Researcher: The target is the Bacillus chemotaxis protein CheW: MDKVVVFQTQNEEYGIPIQFVVSIEKLQPLTAVPNMPDYMNGVTTVRGEITPILDTNQILYDKKTEQTDQTRMIILHSADMTYGLIVDDAKEIINVPDSSIQQLNSIAALQNSFIMGVANLEGRLLTLIDPTKLINSLEGMTEVKLQLN

The starting minibinder is: GRPEASLVRMKYNGKTYILFMEEYDDGTYEIEEYDENGNEIPLTELSKYLKSMEDFERAQLFEDYEDFLDDLENQ

Folding the sequences together gives this model.
Amino acid sequence: MDKVVVFQTQNEEYGIPIQFVVSIEKLQPLTAVPNMPDYMNGVTTVRGEITPILDTNQILYDKKTEQTDQTRMIILHSADMTYGLIVDDAKEIINVPDSSIQQLNSIAALQNSFIMGVANLEGRLLTLIDPTKLINSLEGMTEVKLQLN
Amino acid sequence: GRPEASLVRMKYNGKTYILFMEEYDDGTYEIEEYDENGNEIPLTELSKYLKSMEDFERAQLFEDYEDFLDDLENQ
């Protein structure tokens, strides 16, 4: 893994491989969808495509994001789907050498299937997220995909 | 500091490019460009009209660089 977009949620750092990233944007007004999952804040149109926008704080910590002027949407394309993640900030791209990445033990890996590992960059810890596994792991997302098509 | 950053993915001539900008408090900025696989590459002509956060916000509306250029010409 070479280049990752760094974001923060709950004062912890996460990385997403840059090849999945479409854009980093300021928050936009969202349209609610009936019966949407708790982690979903709504939809918006991104480049002509109705795009679900998910709350990363809700996914990772079971708490809604407290919006600030630093809050951003990271628009991702993975698994033939475009979706967005609301994050507390996203201000950096860094190189993450494969040698810096430590894998989760087997129990933690089962509980966190979308985590690729943890990079240790001279004491800076960065949890690496697989966007394909993330979107495929979320309960209710299959129904959302059907409703938005 | 890193007061603001933005990223946009765009297509041009059948290839996909990623541009990333950091804008600092003193108004200076840095731009980086990447290919579709995340490899850093030298700046291409795509960066010519991407010199501010406002440029990135406008470019984010378009998948194709040529549509972005058409939008700029129609101002």
């Amino acid at each position: 893994m070479d280049k990752v977009v760094v974001f923060q949620t709950q004062n912890e750092e996460y990385g997403i491989p840059i090849q999945f990233v479409v854009s980093i944007e300021k928050l936009q007004p969202l349209t609610a969808v009936p019966n949407m999952p708790d982690y979903m804040n709504g939809v918006t149109t991104v480049r002509g495509e109705i795009t679900p926008i998910l709350d990363t704080n809700q996914i990772l910590y079971d708490k809604k994001t407290e919006q600030t002027d630093q809050t951003r949407m990271i628009i991702l394309h993975s698994a033939d789907m475009t979706y967005g993640l609301i994050v507390d900030d996203a201000k950096e791209i860094i190189n993450v050498p494969d040698s810096s990445i430590q894998q989760l033990n087997s129990i933690a890996a089962l509980q966190n299937s979308f985590i690729m590992g943890v990079a240790n960059l001279e004491g800076r810890l960065l949890t690496l997220i697989d966007p394909t596994k993330l979107i495929n792991s979320l309960e209710g997302m299959t129904e959302v995909k059907l409703q938005l098509n | 500091g890193r007061p603001e950053a933005s990223l946009v993915r765009m297509k041009y001539n059948g290839k996909t490019y990623i541009l990333f900008m950091e804008e600092y408090d003193d108004g200076t900025y840095e731009i980086e460009e990447y290919d579709e696989n995340g490899n850093e590459i030298p700046l291409t002509e795509l960066s010519k009209y991407l010199k501010s956060m406002e440029d990135f916000e406008r470019a984010q509306l378009f998948e194709d660089y040529e549509d972005f250029l058409d939008d700029l010409e129609n101002q």

Modeller: All structures and outcomes here are computed predictions, untested by experiment.

Researcher: Is the interaction likely to be reinforced by Q to Y at binder position 60?

Modeller: No, it is predicted to be undermined. Tyrosine keeps this helix position's contacts with target S23, I24, E25 and R47, and binder R2 gains a salt bridge to target D89, so the contacts don't explain the loss.

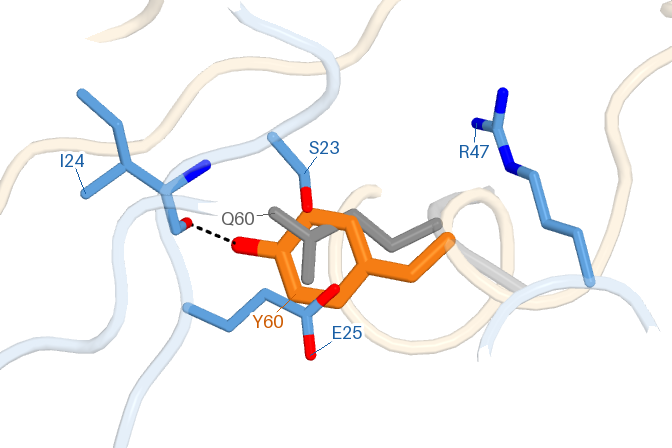
Q to Y at position 60, with the old side chain gray, the new one orange, and target S23, I24, E25 and R47 blue. The close-ups each come from a single predicted structure, whose polar contacts are dashed; the text goes by what most predictions agree on, which may be fewer bonds.

Researcher: Do L to Y at position 7 and F to L at position 20 together help or hurt?

Modeller: They hurt predicted binding badly, leaving no reliable bound arrangement. In the template, our best design so far, these strand residues rest against the target: L7 on V21, S23 and I24, and F20 on E92 and I93. Either mutation could be responsible.

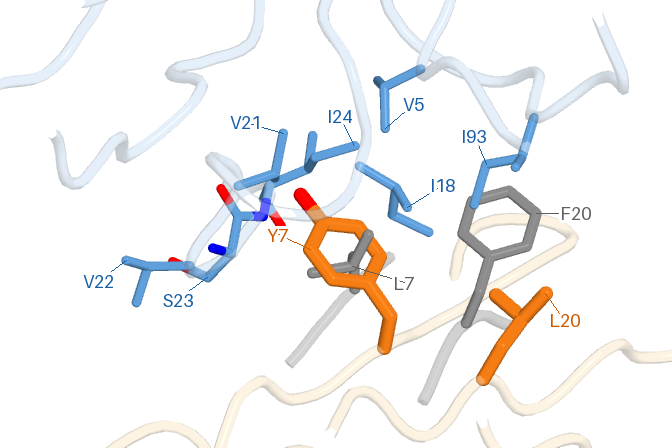
L to Y at position 7 and F to L at position 20, with target V21, S23, I24 and I93.

Researcher: How would you classify Q to K at position 60?

Modeller: As affinity-reducing, in the prediction. Lysine makes the same contacts as glutamine, so the cause is unclear. A positive charge beside target E25 does not guarantee a gain.

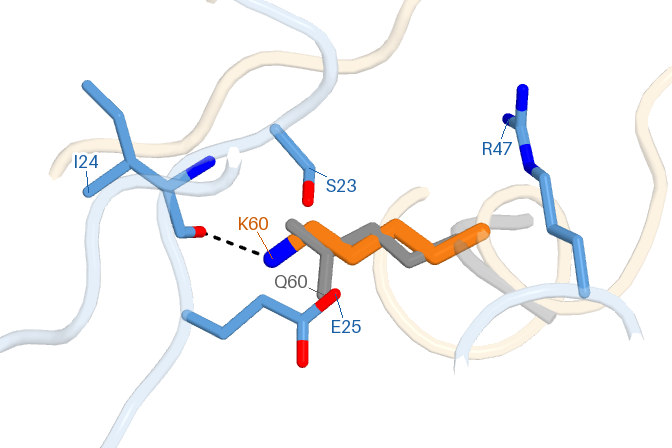
Q to K at position 60, with target S23, I24, E25 and R47.

Researcher: Does the variant with L to I at position 7 and L to E at position 61 gain or lose affinity?

Modeller: It loses predicted affinity. Isoleucine reaches target I93 but gives up S23 and the backbone hydrogen bond with I24. Position 61 only grazes target R47 either way. Disturbed strand pairing is plausible, though neither mutation is isolated.

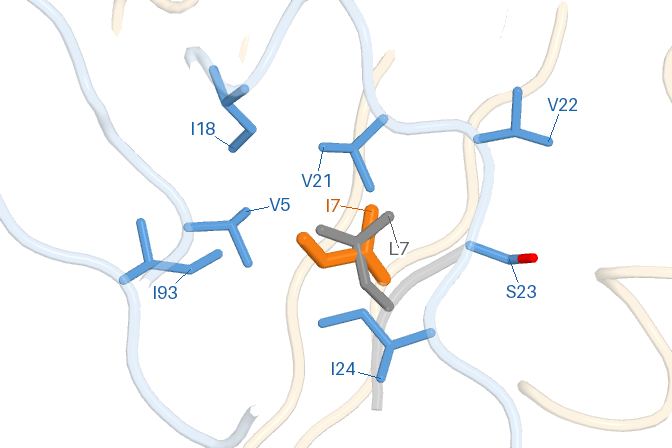
L to I at position 7, with target V21, S23, I24 and I93.

Researcher: Is A to V at position 5 with R to E at position 9 a downgrade?

Modeller: No, a predicted upgrade, and both enter the template. On the binder's first strand, valine contacts target A90 as well as K91, while glutamate loses arginine's hydrogen bond to the target Q19 backbone. Binder R2 also pairs with target D89. This variant alone cannot assign the credit.

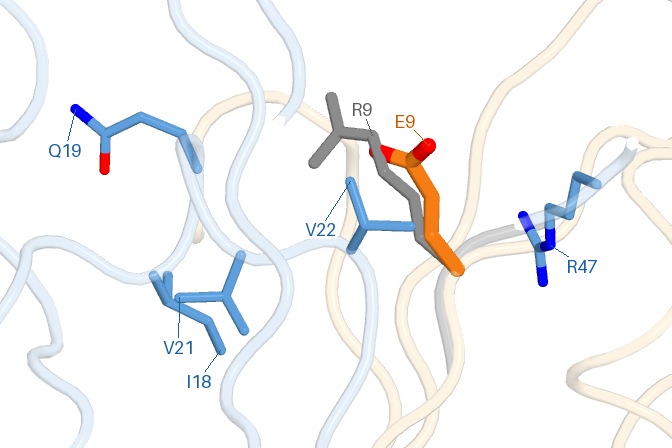
R to E at position 9, with target Q19, V22 and R47.

Researcher: Is L to Q at position 61 likely to reinforce the interaction?

Modeller: Yes, reinforcement is predicted, and the template takes Q61. Both residues merely brush target R47 from the helix, so the contacts offer no explanation.

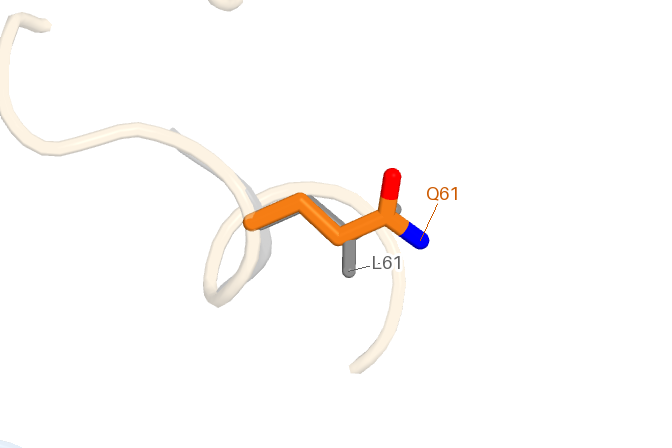
L to Q at position 61, with no target residue near enough to draw.

Researcher: Does L to V at position 7 help or hurt?

Modeller: It hurts modelled binding greatly. Valine keeps the backbone bond to target I24 but loses S23. Although contacts form elsewhere, binder E4, F20 and Y34 lose target K26, E92 and I93, respectively. Leucine's shape may help seat the whole interface.

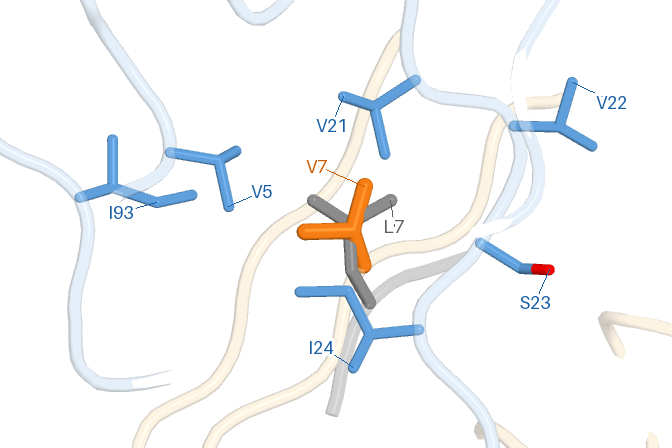
L to V at position 7, with target V21, S23 and I24.

Researcher: How would you classify V to Y at position 5?

Modeller: As strongly affinity-reducing, by prediction. The template's valine sits against target A90, whereas tyrosine lies against K91. The ring may be too bulky here.

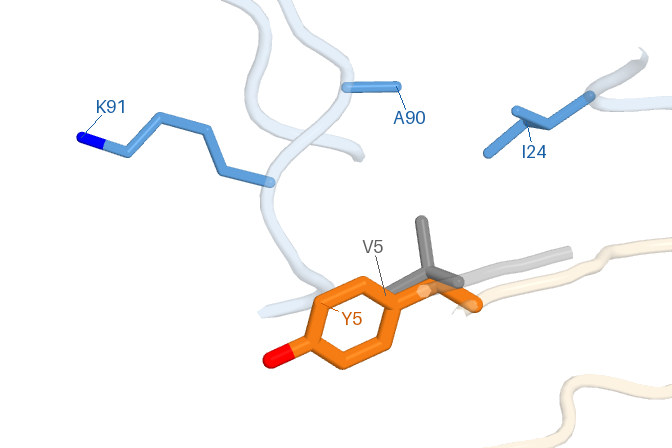
V to Y at position 5, with target I24, A90 and K91.

Researcher: Does E to D at position 57 gain or lose affinity?

Modeller: It is expected to lose affinity. Glutamate forms a salt bridge from the helix to target K26, while aspartate holds no lasting contact. It has the same charge but, one carbon shorter, probably lacks the reach.

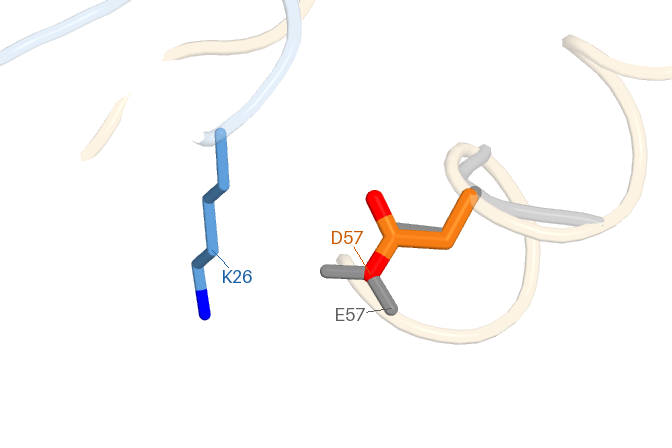
E to D at position 57, with target K26.

Researcher: Should E to Y at position 4 count as a downgrade?

Modeller: Yes, a predicted downgrade. This first-strand glutamate bridges to target K26 and R72. Neutral tyrosine instead leans on target D69, apparently a poor exchange for two charge pairs.

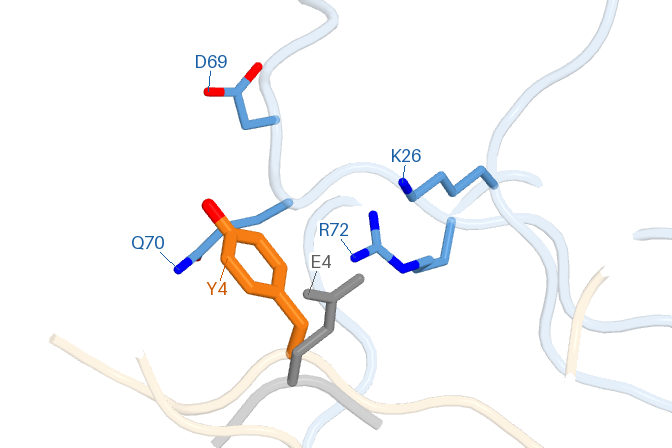
E to Y at position 4, with target K26, D69 and R72.

Researcher: Are L to H at position 7 and Q to Y at position 61 likely to reinforce the interaction?

Modeller: No, they are predicted to undermine it severely, and the binder cannot be placed with confidence. Polar histidine may suit target V21 and I24 less than leucine does, but replacing Q61, despite its faint contact, could also matter.

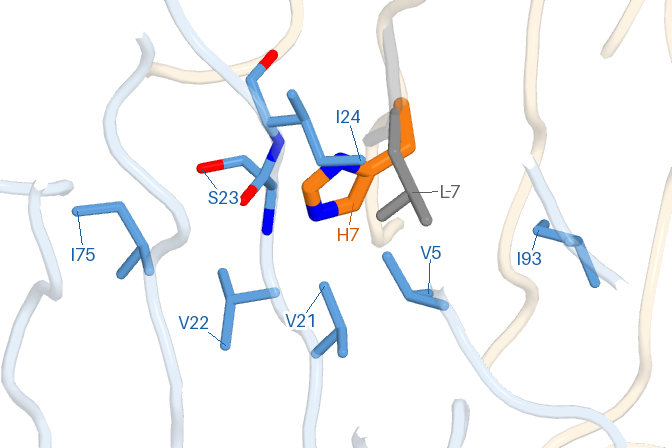
L to H at position 7, laid onto the template's pose, with target V21, S23 and I24.

Researcher: Does E to Q at position 40 help or hurt?

Modeller: Neither, as modelled, and the template keeps E40. This loop residue's salt bridge to target K3 fades to a marginal contact, suggesting that the pair contributes little.

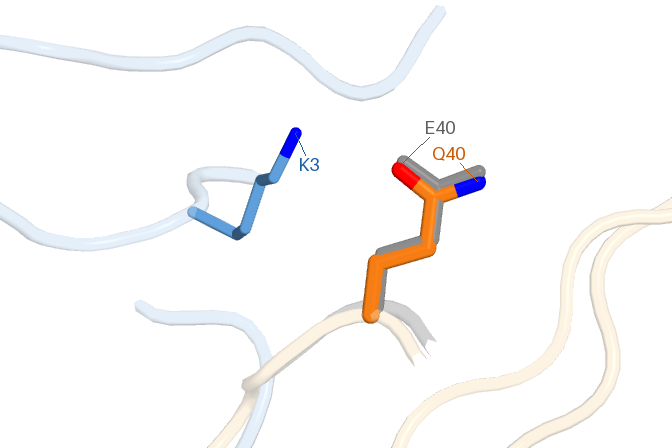
E to Q at position 40, with target K3.

Researcher: How would you classify V to W at position 5?

Modeller: As sharply reducing predicted affinity. Tryptophan spreads beyond target A90 to I24, K91, E92 and I93, and adds hydrogen bonds to the target backbone. Yet binder E4, L7 and F20 lose target R72, S23 and E92, respectively. As with tyrosine, bulk may spoil the fit.

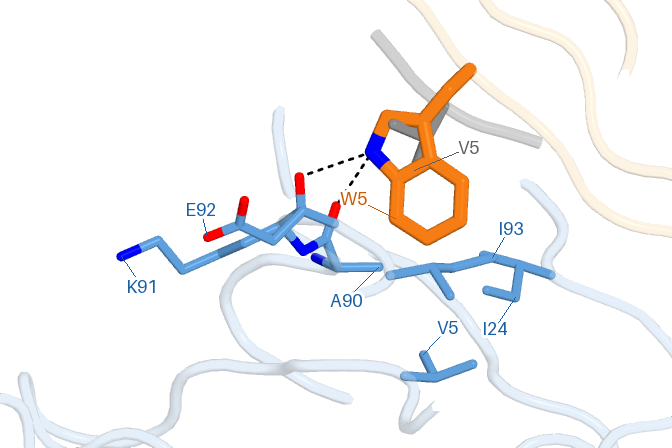
V to W at position 5, with target I24, A90, K91, E92 and I93.

Researcher: Does E to W at position 57 gain or lose affinity?

Modeller: It loses computed affinity. Tryptophan lies against target E25 and K26 but cannot form the salt bridge. Together with aspartate, this suggests the position needs both charge and length.

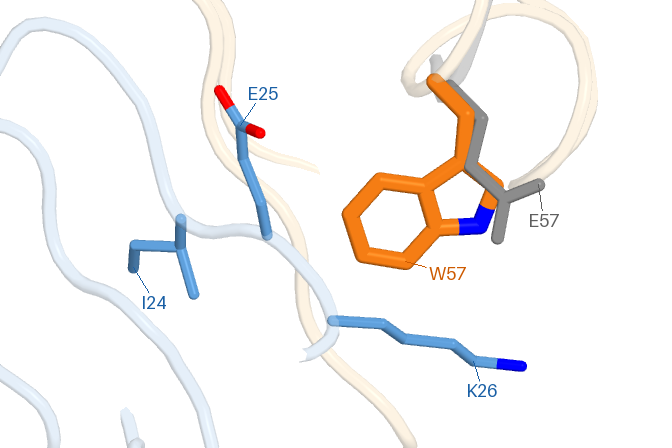
E to W at position 57, with target E25 and K26.

Researcher: Is E to R at position 9 a downgrade?

Modeller: No, a predicted upgrade, and arginine returns to the template. It keeps the contacts with target V22 and R47 and adds hydrogen bonds to the backbone of target I18, Q19 and V21. Its side chain can donate to carbonyls, which glutamate's cannot. The earlier paired gain therefore probably came from V5.

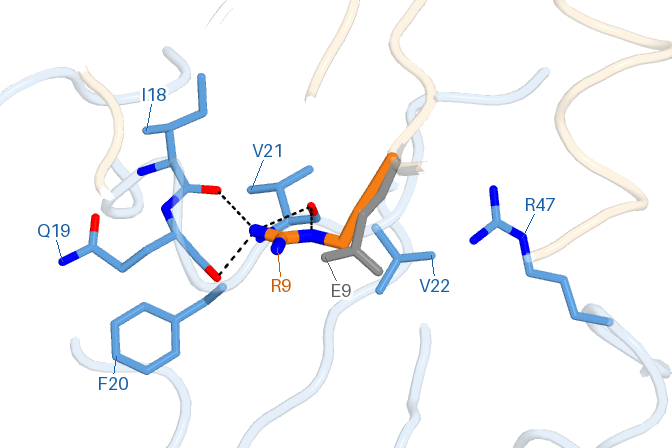
E to R at position 9, with target I18, Q19, V21 and V22.

Researcher: Is Q to D at position 60 likely to reinforce the interaction?

Modeller: No, it is predicted to be greatly undermined. Aspartate gains a hydrogen bond to target S23 and a salt bridge to R47, but loses the bond to the I24 backbone and sits near E25, where repulsion is likely. Binder E57 also loses its bridge to target K26.

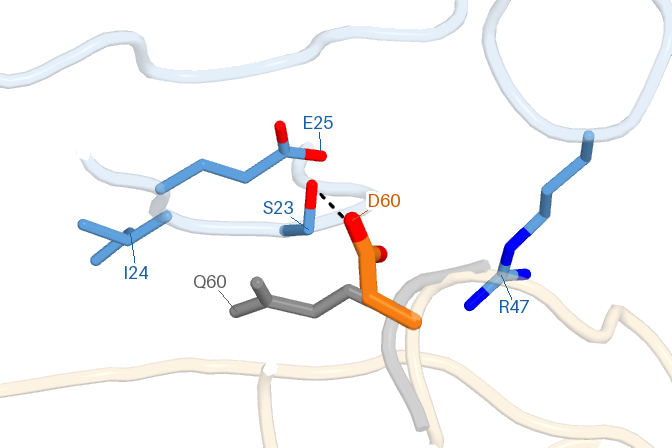
Q to D at position 60, with target S23, I24, E25 and R47.

Researcher: Does R to H at position 9 help or hurt?

Modeller: It hurts predicted binding severely. Contacts with target V22 and R47 survive, but the bonds to I18, Q19 and V21 vanish. Histidine probably lacks arginine's reach and spread of donors.

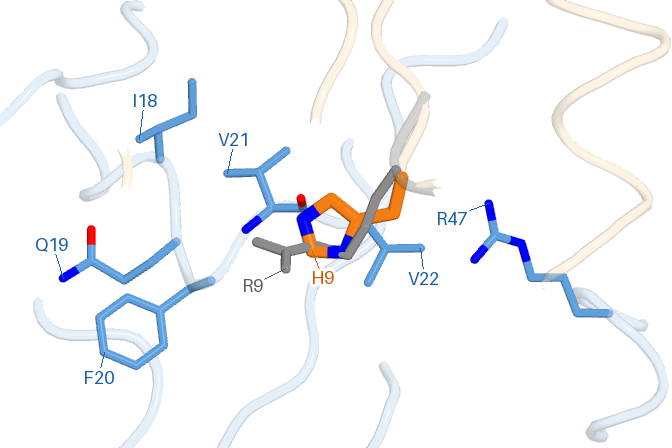
R to H at position 9, with target I18, Q19, V21 and V22.

Researcher: How would you classify Q to D at position 61 with E to Q at position 63?

Modeller: As affinity-reducing, in the prediction. The helix and loop positions both just skim target R47 before and after, while binder Q60 loses its packing against target S23. Neither mutation can be singled out.

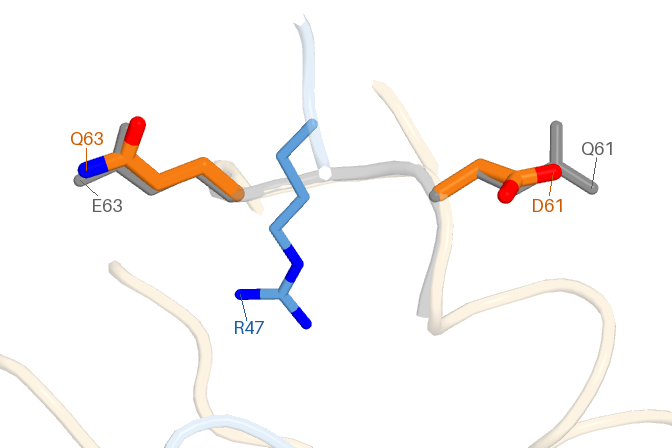
Q to D at position 61 and E to Q at position 63, with target R47.

Researcher: Which design is best overall?

Modeller: The one with A to V at position 5 and L to Q at position 61, predicted to bind far better than the start: GRPEVSLVRMKYNGKTYILFMEEYDDGTYEIEEYDENGNEIPLTELSKYLKSMEDFERAQQFEDYEDFLDDLENQ

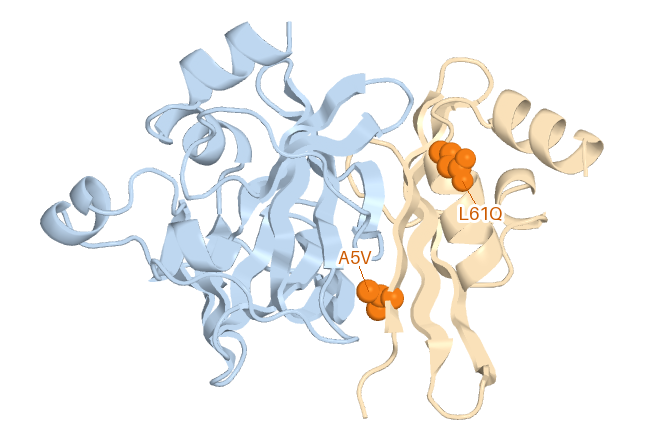
The final complex, with the target pale blue, the binder pale orange and side chains that differ from the start as orange spheres.

Researcher: What does this target want from a binder?

Modeller: The predictions favor a binder strand that pairs with the backbone of target V22 and I24. Along it, they favor glutamate at position 4 for target K26 and R72, compact valine at 5 against target A90, leucine at 7 against target V21, S23 and I24, and arginine at 9 to donate hydrogen bonds to the target backbone.

In the binder's helix, they favor glutamate at 57 to reach target K26 and glutamine at 60 and 61, though contacts don't fully explain the glutamines. They argue against aromatic rings at 5, beta-branched valine at 7, histidine at 9, aspartate at 60 beside target E25, and giving up the salt bridges at 4 and 57.